# Mutating a minibinder against a Rieske domain

The binder covers a surface made mostly of loops and strands on a Rieske domain-containing protein from Alphaproteobacteria. Aromatic rings and exposed backbone lie there among charged side chains.

Target sequence: MAIPEREEILVGDAAELVEGKFKIIKQGTLNIGVTRLRDGTIRAVRNRCPHKGAAICKGIIGGTWPPSAPGDLAYDREGEILVCPWHGFEYDLKTGDELYRKVPTRLRFYEVIERERKIYLLVARGAADTQDSDASAA

Starting minibinder, 76 residues: GPLSPETREDVAPLVYHVAQLLRRLRHGKISREDIFLMIGLLLENIAALPGPGHPAIVELRRRAEDLRAEAERHFQ

Predicted structure:
Amino acid sequence: MAIPEREEILVGDAAELVEGKFKIIKQGTLNIGVTRLRDGTIRAVRNRCPHKGAAICKGIIGGTWPPSAPGDLAYDREGEILVCPWHGFEYDLKTGDELYRKVPTRLRFYEVIERERKIYLLVARGAADTQDSDASAA
Amino acid sequence: GPLSPETREDVAPLVYHVAQLLRRLRHGKISREDIFLMIGLLLENIAALPGPGHPAIVELRRRAEDLRAEAERHFQ
Repeated sequence: MAIPEREEILVGDAAELVEGKFKIIKQGTLNIGVTRLRDGTIRAVRNRCPHKGAAICKGIIGGTWPPSAPGDLAYDREGEILVCPWHGFEYDLKTGDELYRKVPTRLRFYEVIERERKIYLLVARGAADTQDSDASAA
Repeated sequence: GPLSPETREDVAPLVYHVAQLLRRLRHGKISREDIFLMIGLLLENIAALPGPGHPAIVELRRRAEDLRAEAERHFQ
């Protein structure tokens, strides 16, 4: 029998995930924020900003003002945008892409399973067991 | 003297960040808890910049302090 290439890490009860906040999972090399979007989607994000490595899950989840003509423009996408706490870079939590940049950076997502009202992360086998530093979250 | 390239790379996004937070505050798009957390981190980042007497950094800090004062008035 082949050994599975990935393993499941328990996050917690699905009911405990709150919109607009991250539950942080920090184990081995893993430093991951898990949240629920307004549409019910569960998103697991590496807690490291692609620019300078800020603990991006300490940022805010909100909306954004798309570039357009002045006036009404239109705060939009509440609950879908992650704002980096160090420099305010805005990321789309649905796609991972940085907004409003010519050459965008991208968030790293992890797969999530909801089973019997519990949430699990799918990670590479051994990722939770390494003894490497976890400096990215500080 | 001019700011180092590394410092310039940090200053410009911080100017944007102050303006973005002010916009969120004025439009009611950020909670009290979140705005003060972000202001705290912002001020720490500005204080860590090399060359604190440089006009660009002095102005950045002034804008960040104005943001804090406005947030305090907003949530009194």

The binder's first helix runs from target K52, past the P85–E90 segment, to W65. The following loop meets target I60, W65 and Y75, and the second helix lies against G59, I60, P85 and W86.

All structures are computed, and every verdict on binding comes from a prediction of the interface rather than a measurement. Each step mutates the best design so far, and only improvements are carried forward.

## Step 1: L37F/M38R

With L37F/M38R in the second helix, the modelled interaction gets much weaker. F37 rests on target K58, which leucine only grazes. R38 keeps methionine's contacts with target G59, I60 and P85 and adds hydrogen bonds to the K58 and G59 backbone, while binder D34 leaves I60. Placing a charge against this largely nonpolar patch may cost more than the bonds repay.

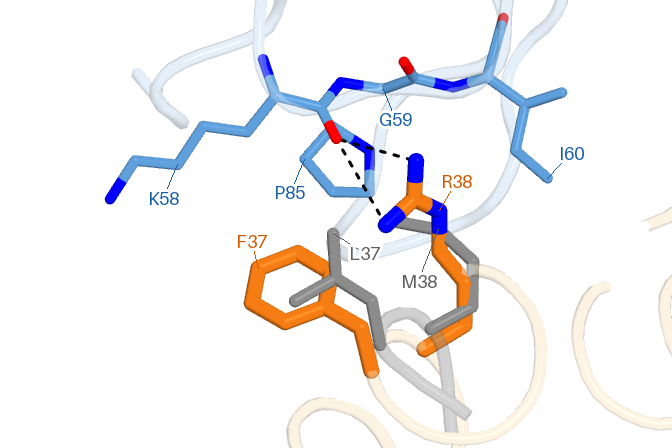
L37F/M38R beside target K58, G59, I60 and P85, with old side chains gray, new ones orange and target residues blue. Throughout, dashed lines are the polar contacts of just the one model drawn; the text goes by what most predictions agree on, which may be fewer bonds.

## Step 2: L14H/K29N

L14H in the first helix and K29N in the loop are expected to hurt greatly. Originally L14 lies against target H87, and K29 against W65 and Y75. The variant cannot be placed reliably, so lost nonpolar contact is only a possible cause.

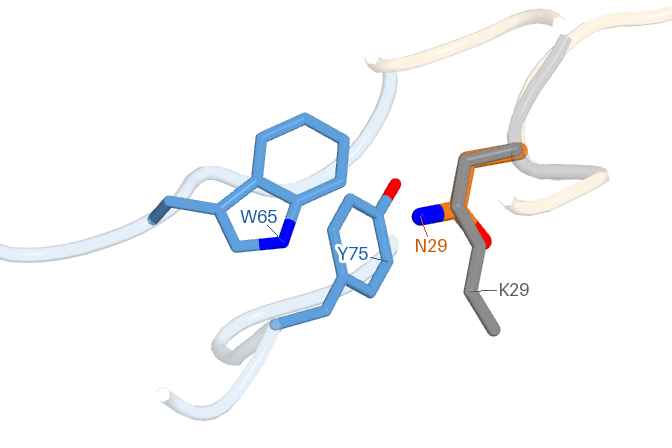
K29N, overlaid on the earlier pose, near target W65 and Y75.

## Step 3: E9W/K29D

Combining first-helix E9W with K29D makes the modelled interaction far weaker. E9 only brushes target K52, and the variant's position is uncertain. A short, acidic aspartate may be a poor substitute for lysine along target W65 and Y75, although the tryptophan could also be responsible.

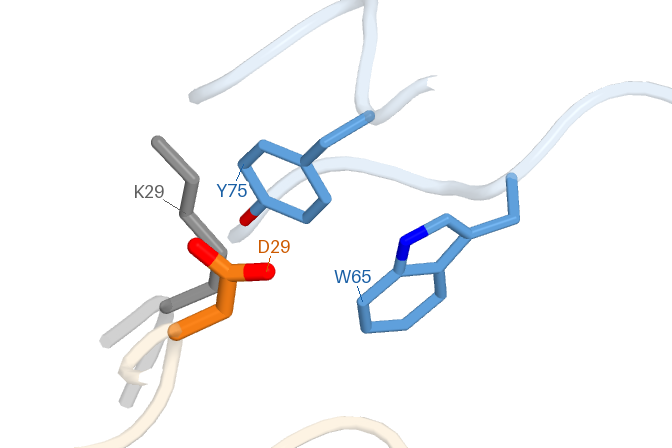
K29D with target W65 and Y75.

## Step 4: K29I

On its own, K29I is expected to hurt severely. Isoleucine still touches target W65 and Y75, so the contacts do not explain the loss. Lysine's flexibility or positive charge may suit these rings better.

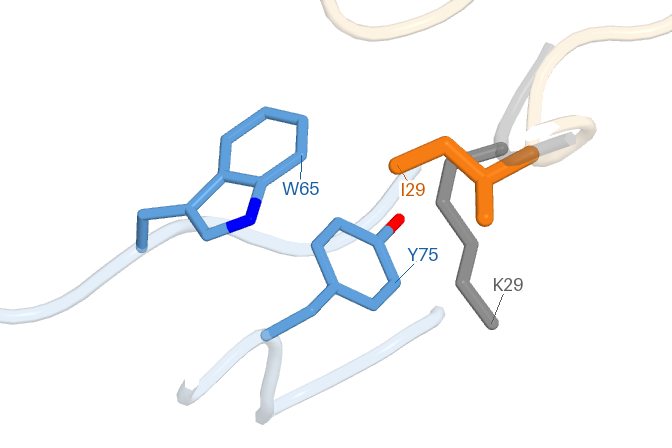
K29I beside target W65 and Y75.

## Step 5: E9P

The modelled interaction weakens sharply with E9P, and no dependable pose emerges. Since glutamate hardly reaches target K52, the cause may lie within the binder: proline lacks the backbone hydrogen that helps hold a helix together.

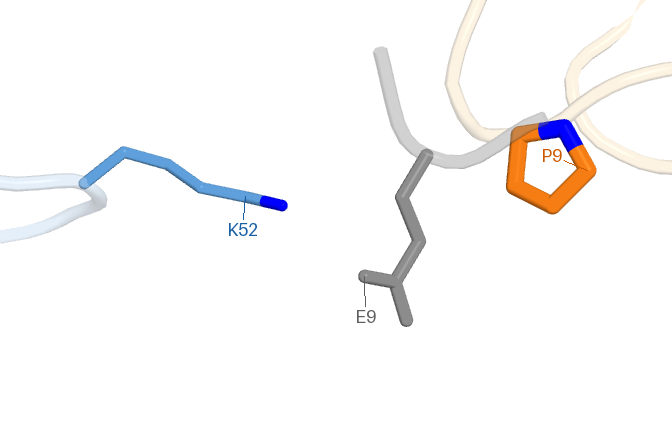
E9P, overlaid on the earlier pose, near target K52.

## Step 6: D10Y/R24Y

D10Y/R24Y, both in the first helix, is expected to hurt. Y10 lies against target K52 and H87 but lacks aspartate's salt bridge to K52. Y24 retains arginine's hydrogen bond to the target G63 backbone and its contact with W65, yet loses I60 and the E90 salt bridge. The rings apparently cannot compensate for the missing charge pairs.

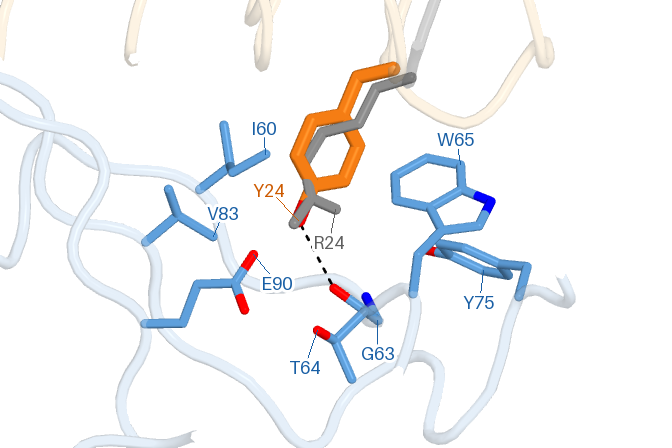
R24Y among target I60, G63, W65 and E90.

## Step 7: R23W/I30Y

First-helix R23W with loop mutation I30Y leaves the modelled interaction much weaker. W23 stays on target W65, and Y30 stays on I60 while adding a hydrogen bond to Y75. However, binder H27 and K29 lose W65, and D34 loses I60, suggesting that the larger rings displace their neighbours.

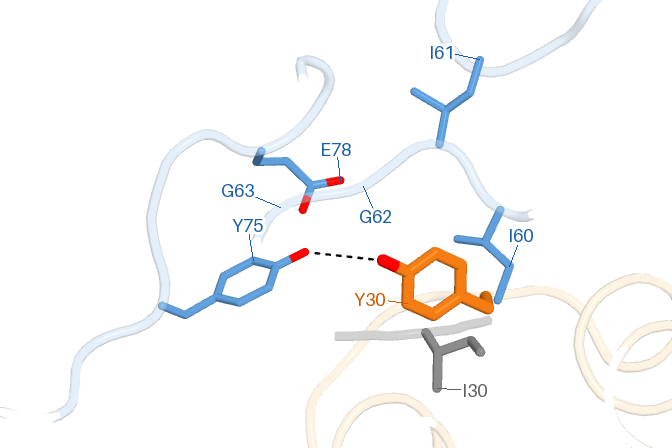
I30Y with target I60, G63 and Y75.

## Step 8: P13H/G51R

With P13H/G51R, the modelled interaction gets much stronger, and both mutations are carried forward. H13 touches target H87 and F89, as proline does, while binder E6 gains a salt bridge to K52. Loop position 51 has no lasting target contact before or after. Removing proline may let the first helix settle better, but neither mutation is tested alone.

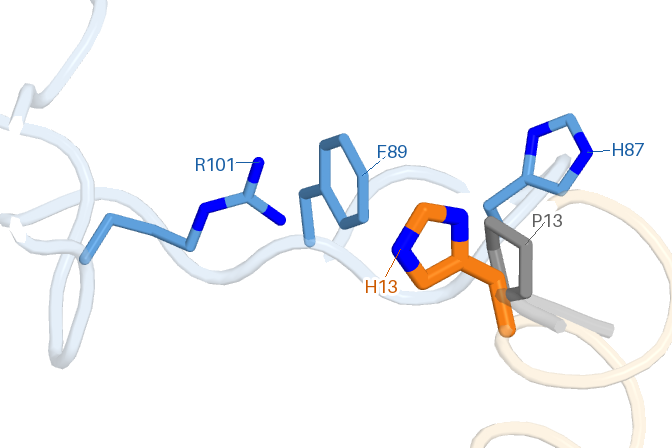
P13H beside target H87, F89 and R101.

## Step 9: D10E/N45F

D10E/N45F, which changes both helices, is expected to hurt considerably. Beforehand, D10 pairs with target K52 and N45 hydrogen-bonds to the W86 backbone. Glutamate keeps the charge with a longer reach, and a phenylalanine side chain cannot form that hydrogen bond. Without a reliable pose, the cause stays open.

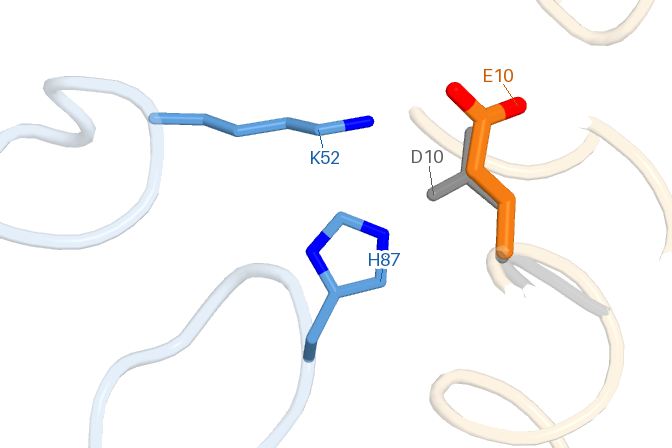
D10E, overlaid on the earlier pose, near target K52 and H87.

## Step 10: R23I/R24V

The modelled interaction becomes far weaker after R23I/R24V in the first helix. Both arginines lie on target W65, and R24 also reaches I60, G63 and E90. The variant's placement is unresolved, but valine cannot form the E90 salt bridge, and both replacements suit helices less well than arginine.

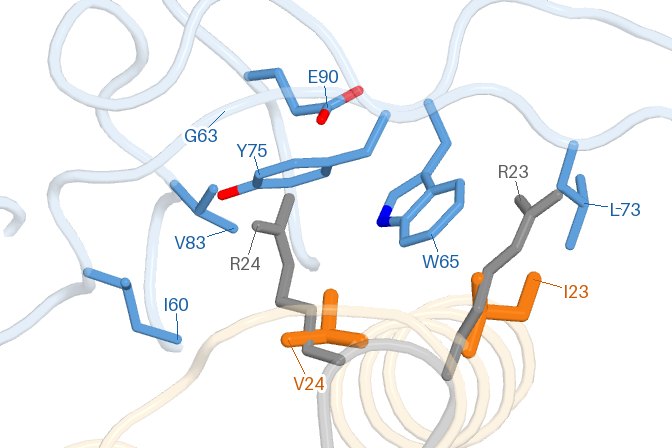
R23I/R24V with target I60, G63, W65 and E90.

## Step 11: R23Y/D34L

R23Y together with second-helix D34L is expected to hurt badly. Y23 remains on target W65, but L34 gives up aspartate's salt bridge to K21 and only skims I60. The binder shifts: its Y16 meets W65, E6 and D10 lose K52, and H17 loses its bond to the P85 backbone. This wider rearrangement probably contributes to the loss.

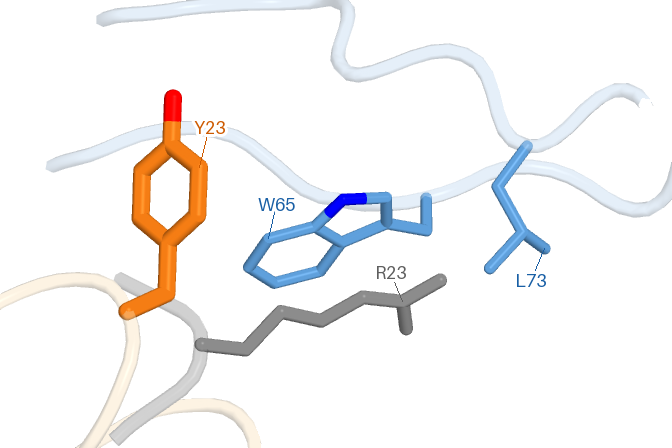
R23Y beside target W65 and L73.

## Step 12: H17F

H17F, in the middle of the first helix, strengthens the modelled interaction and is kept. Histidine hydrogen-bonds to the target P85 backbone and touches H87 and G88, whereas phenylalanine spreads across V83, P85, W86, H87 and G88. Broader nonpolar contact seems worth more here than the bond.

Elsewhere in the binder, D10 gains a hydrogen bond to target H87, Q20 bonds to the G88 backbone, and L14 reaches W86. Binder R24 and D34 lose I60, and N45 loses its bond to W86.

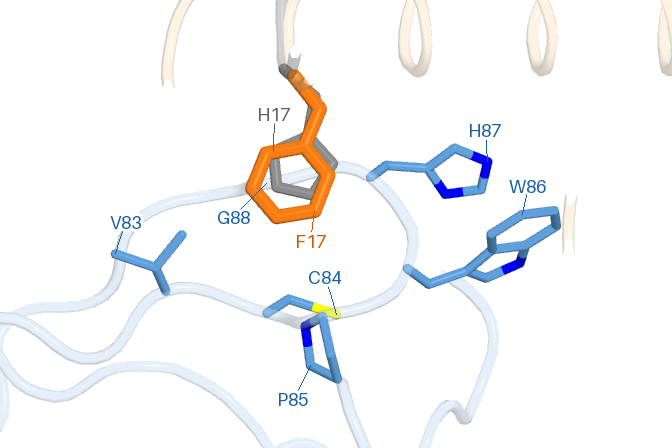
H17F against target V83 and P85–G88.

## Step 13: A12V/L14M

A12V/L14M in the first helix is expected to help, and the pair joins the best design so far. Position 12 makes no persistent target contact with either residue. M14 touches target W86, where leucine touches both W86 and H87. The contacts do not explain the gain, though flexible methionine may fit the tryptophan better.

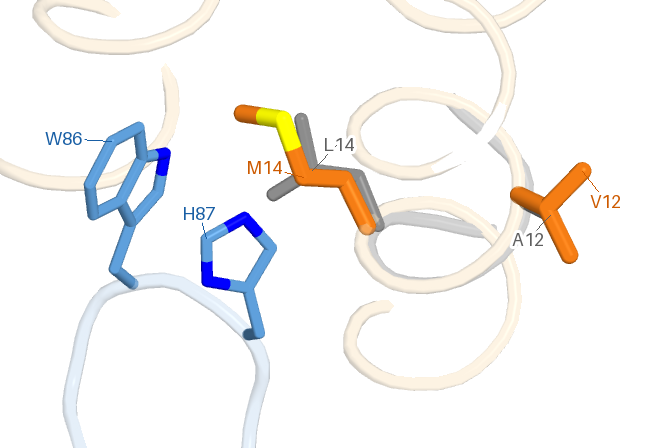
A12V/L14M with target W86 and H87.

## Step 14: D10Q/L42I

The modelled interaction gets weaker with D10Q/L42I. Neutral Q10 loses the salt bridge to target K52 and the hydrogen bond to H87. In the second helix, position 42 merely trades a glancing contact with target W86 for one with P85, making the lost aspartate the likelier cause.

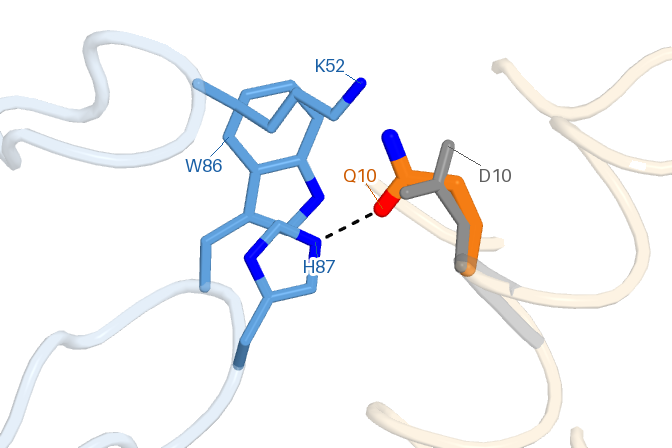
D10Q near target K52, W86 and H87.

## Step 15: F17I/I30E

F17I/I30E is expected to hurt greatly, and the variant has no trustworthy pose. Isoleucine may cover less of target V83 and P85–G88 than the phenylalanine ring does, while glutamate puts a charge where the binder's loop meets nonpolar I60. Either could account for the result.

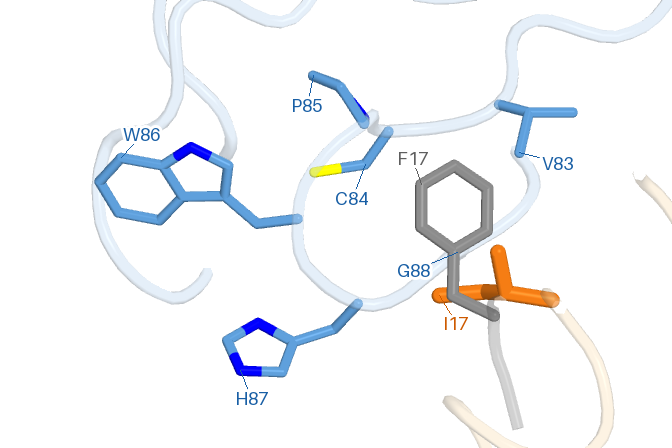
F17I against target V83 and P85–G88.

## Step 16: Q20K/R23L

Q20K/R23L in the first helix leaves the modelled interaction about the same and is not kept. K20 exchanges a hydrogen bond to the target G88 backbone for a salt bridge to E90, and L23 preserves contact with W65. These may be even trades, or opposing effects may cancel.

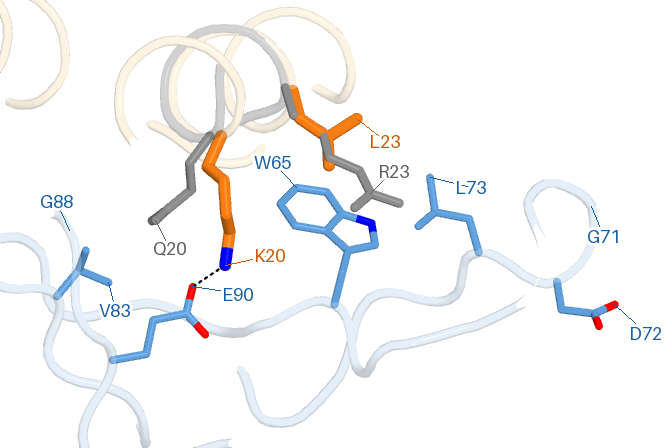
Q20K/R23L with target W65, G88 and E90.

## Step 17: E33T

E33T in the second helix is expected neither to help nor to hurt, so glutamate stays. Threonine loses the salt bridge to target K21 and finds no steady replacement, suggesting that this pair contributes little.

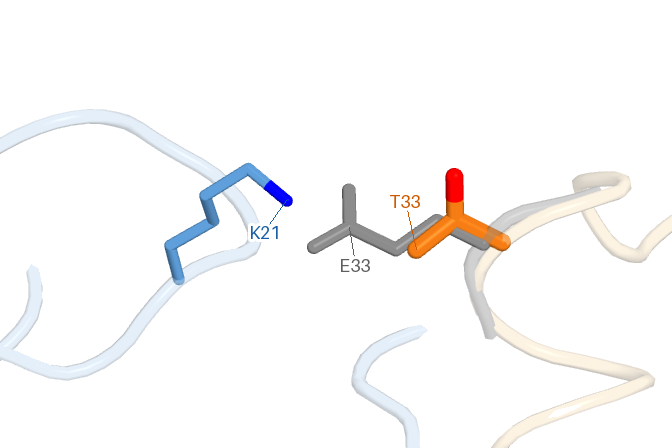
E33T near target K21.

## Step 18: E6D/L37I

With E6D/L37I, the modelled interaction is essentially unchanged, and the pair is set aside. Early in the first helix, the shorter D6 still pairs with target K52. In the second, I37 loses only a faint contact with K58.

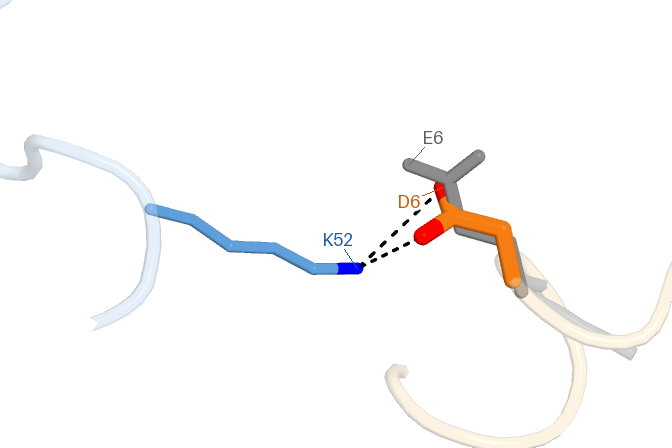
E6D beside target K52.

## The resulting design

The best design overall comes from step 13 and carries A12V/P13H/L14M/H17F/G51R. Its modelled interaction is much stronger than that of the starting design, and its interface is predicted with confidence.

Final sequence: GPLSPETREDVVHMVYFVAQLLRRLRHGKISREDIFLMIGLLLENIAALPRPGHPAIVELRRRAEDLRAEAERHFQ

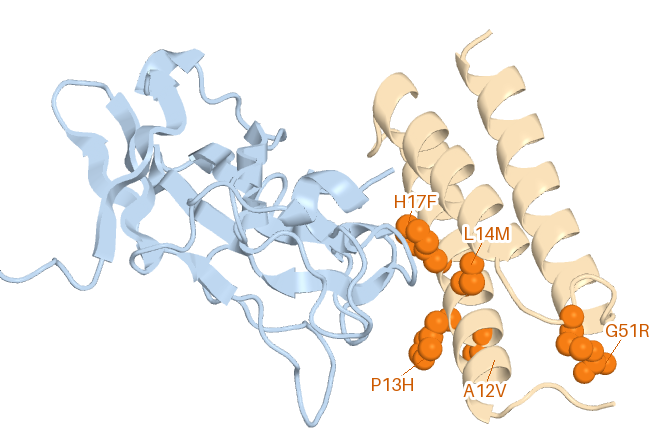
The final complex, with the target pale blue, the binder pale orange and side chains that differ from the start as orange spheres.

## What this target wants from a binder

The predictions favor a first helix with a nonpolar centre and charged flanks. The clearest evidence is for phenylalanine at binder position 17, covering target V83 and P85–G88. Beside it, binder M14 meets W86 and H13 meets H87 and F89, although each arrives with a partner mutation that may share the credit.

On one flank, the predictions favor aspartate at position 10 and apparently either acid at position 6, facing target K52. On the other, they favor arginine at 24, linking target G63, W65 and E90, and lysine at 29 along W65 and Y75. Binder I30 and M38 supply nonpolar cover for target I60. Positions 20, 23, 33 and 37 tolerate some changes without predicted gain.

The single mutations argue against proline at position 9 and isoleucine at 29. With less certainty, the paired ones argue against removing the charges at 10, 24 or 34, adding charges at 30 or 38, and crowding positions 23 and 30 with large rings.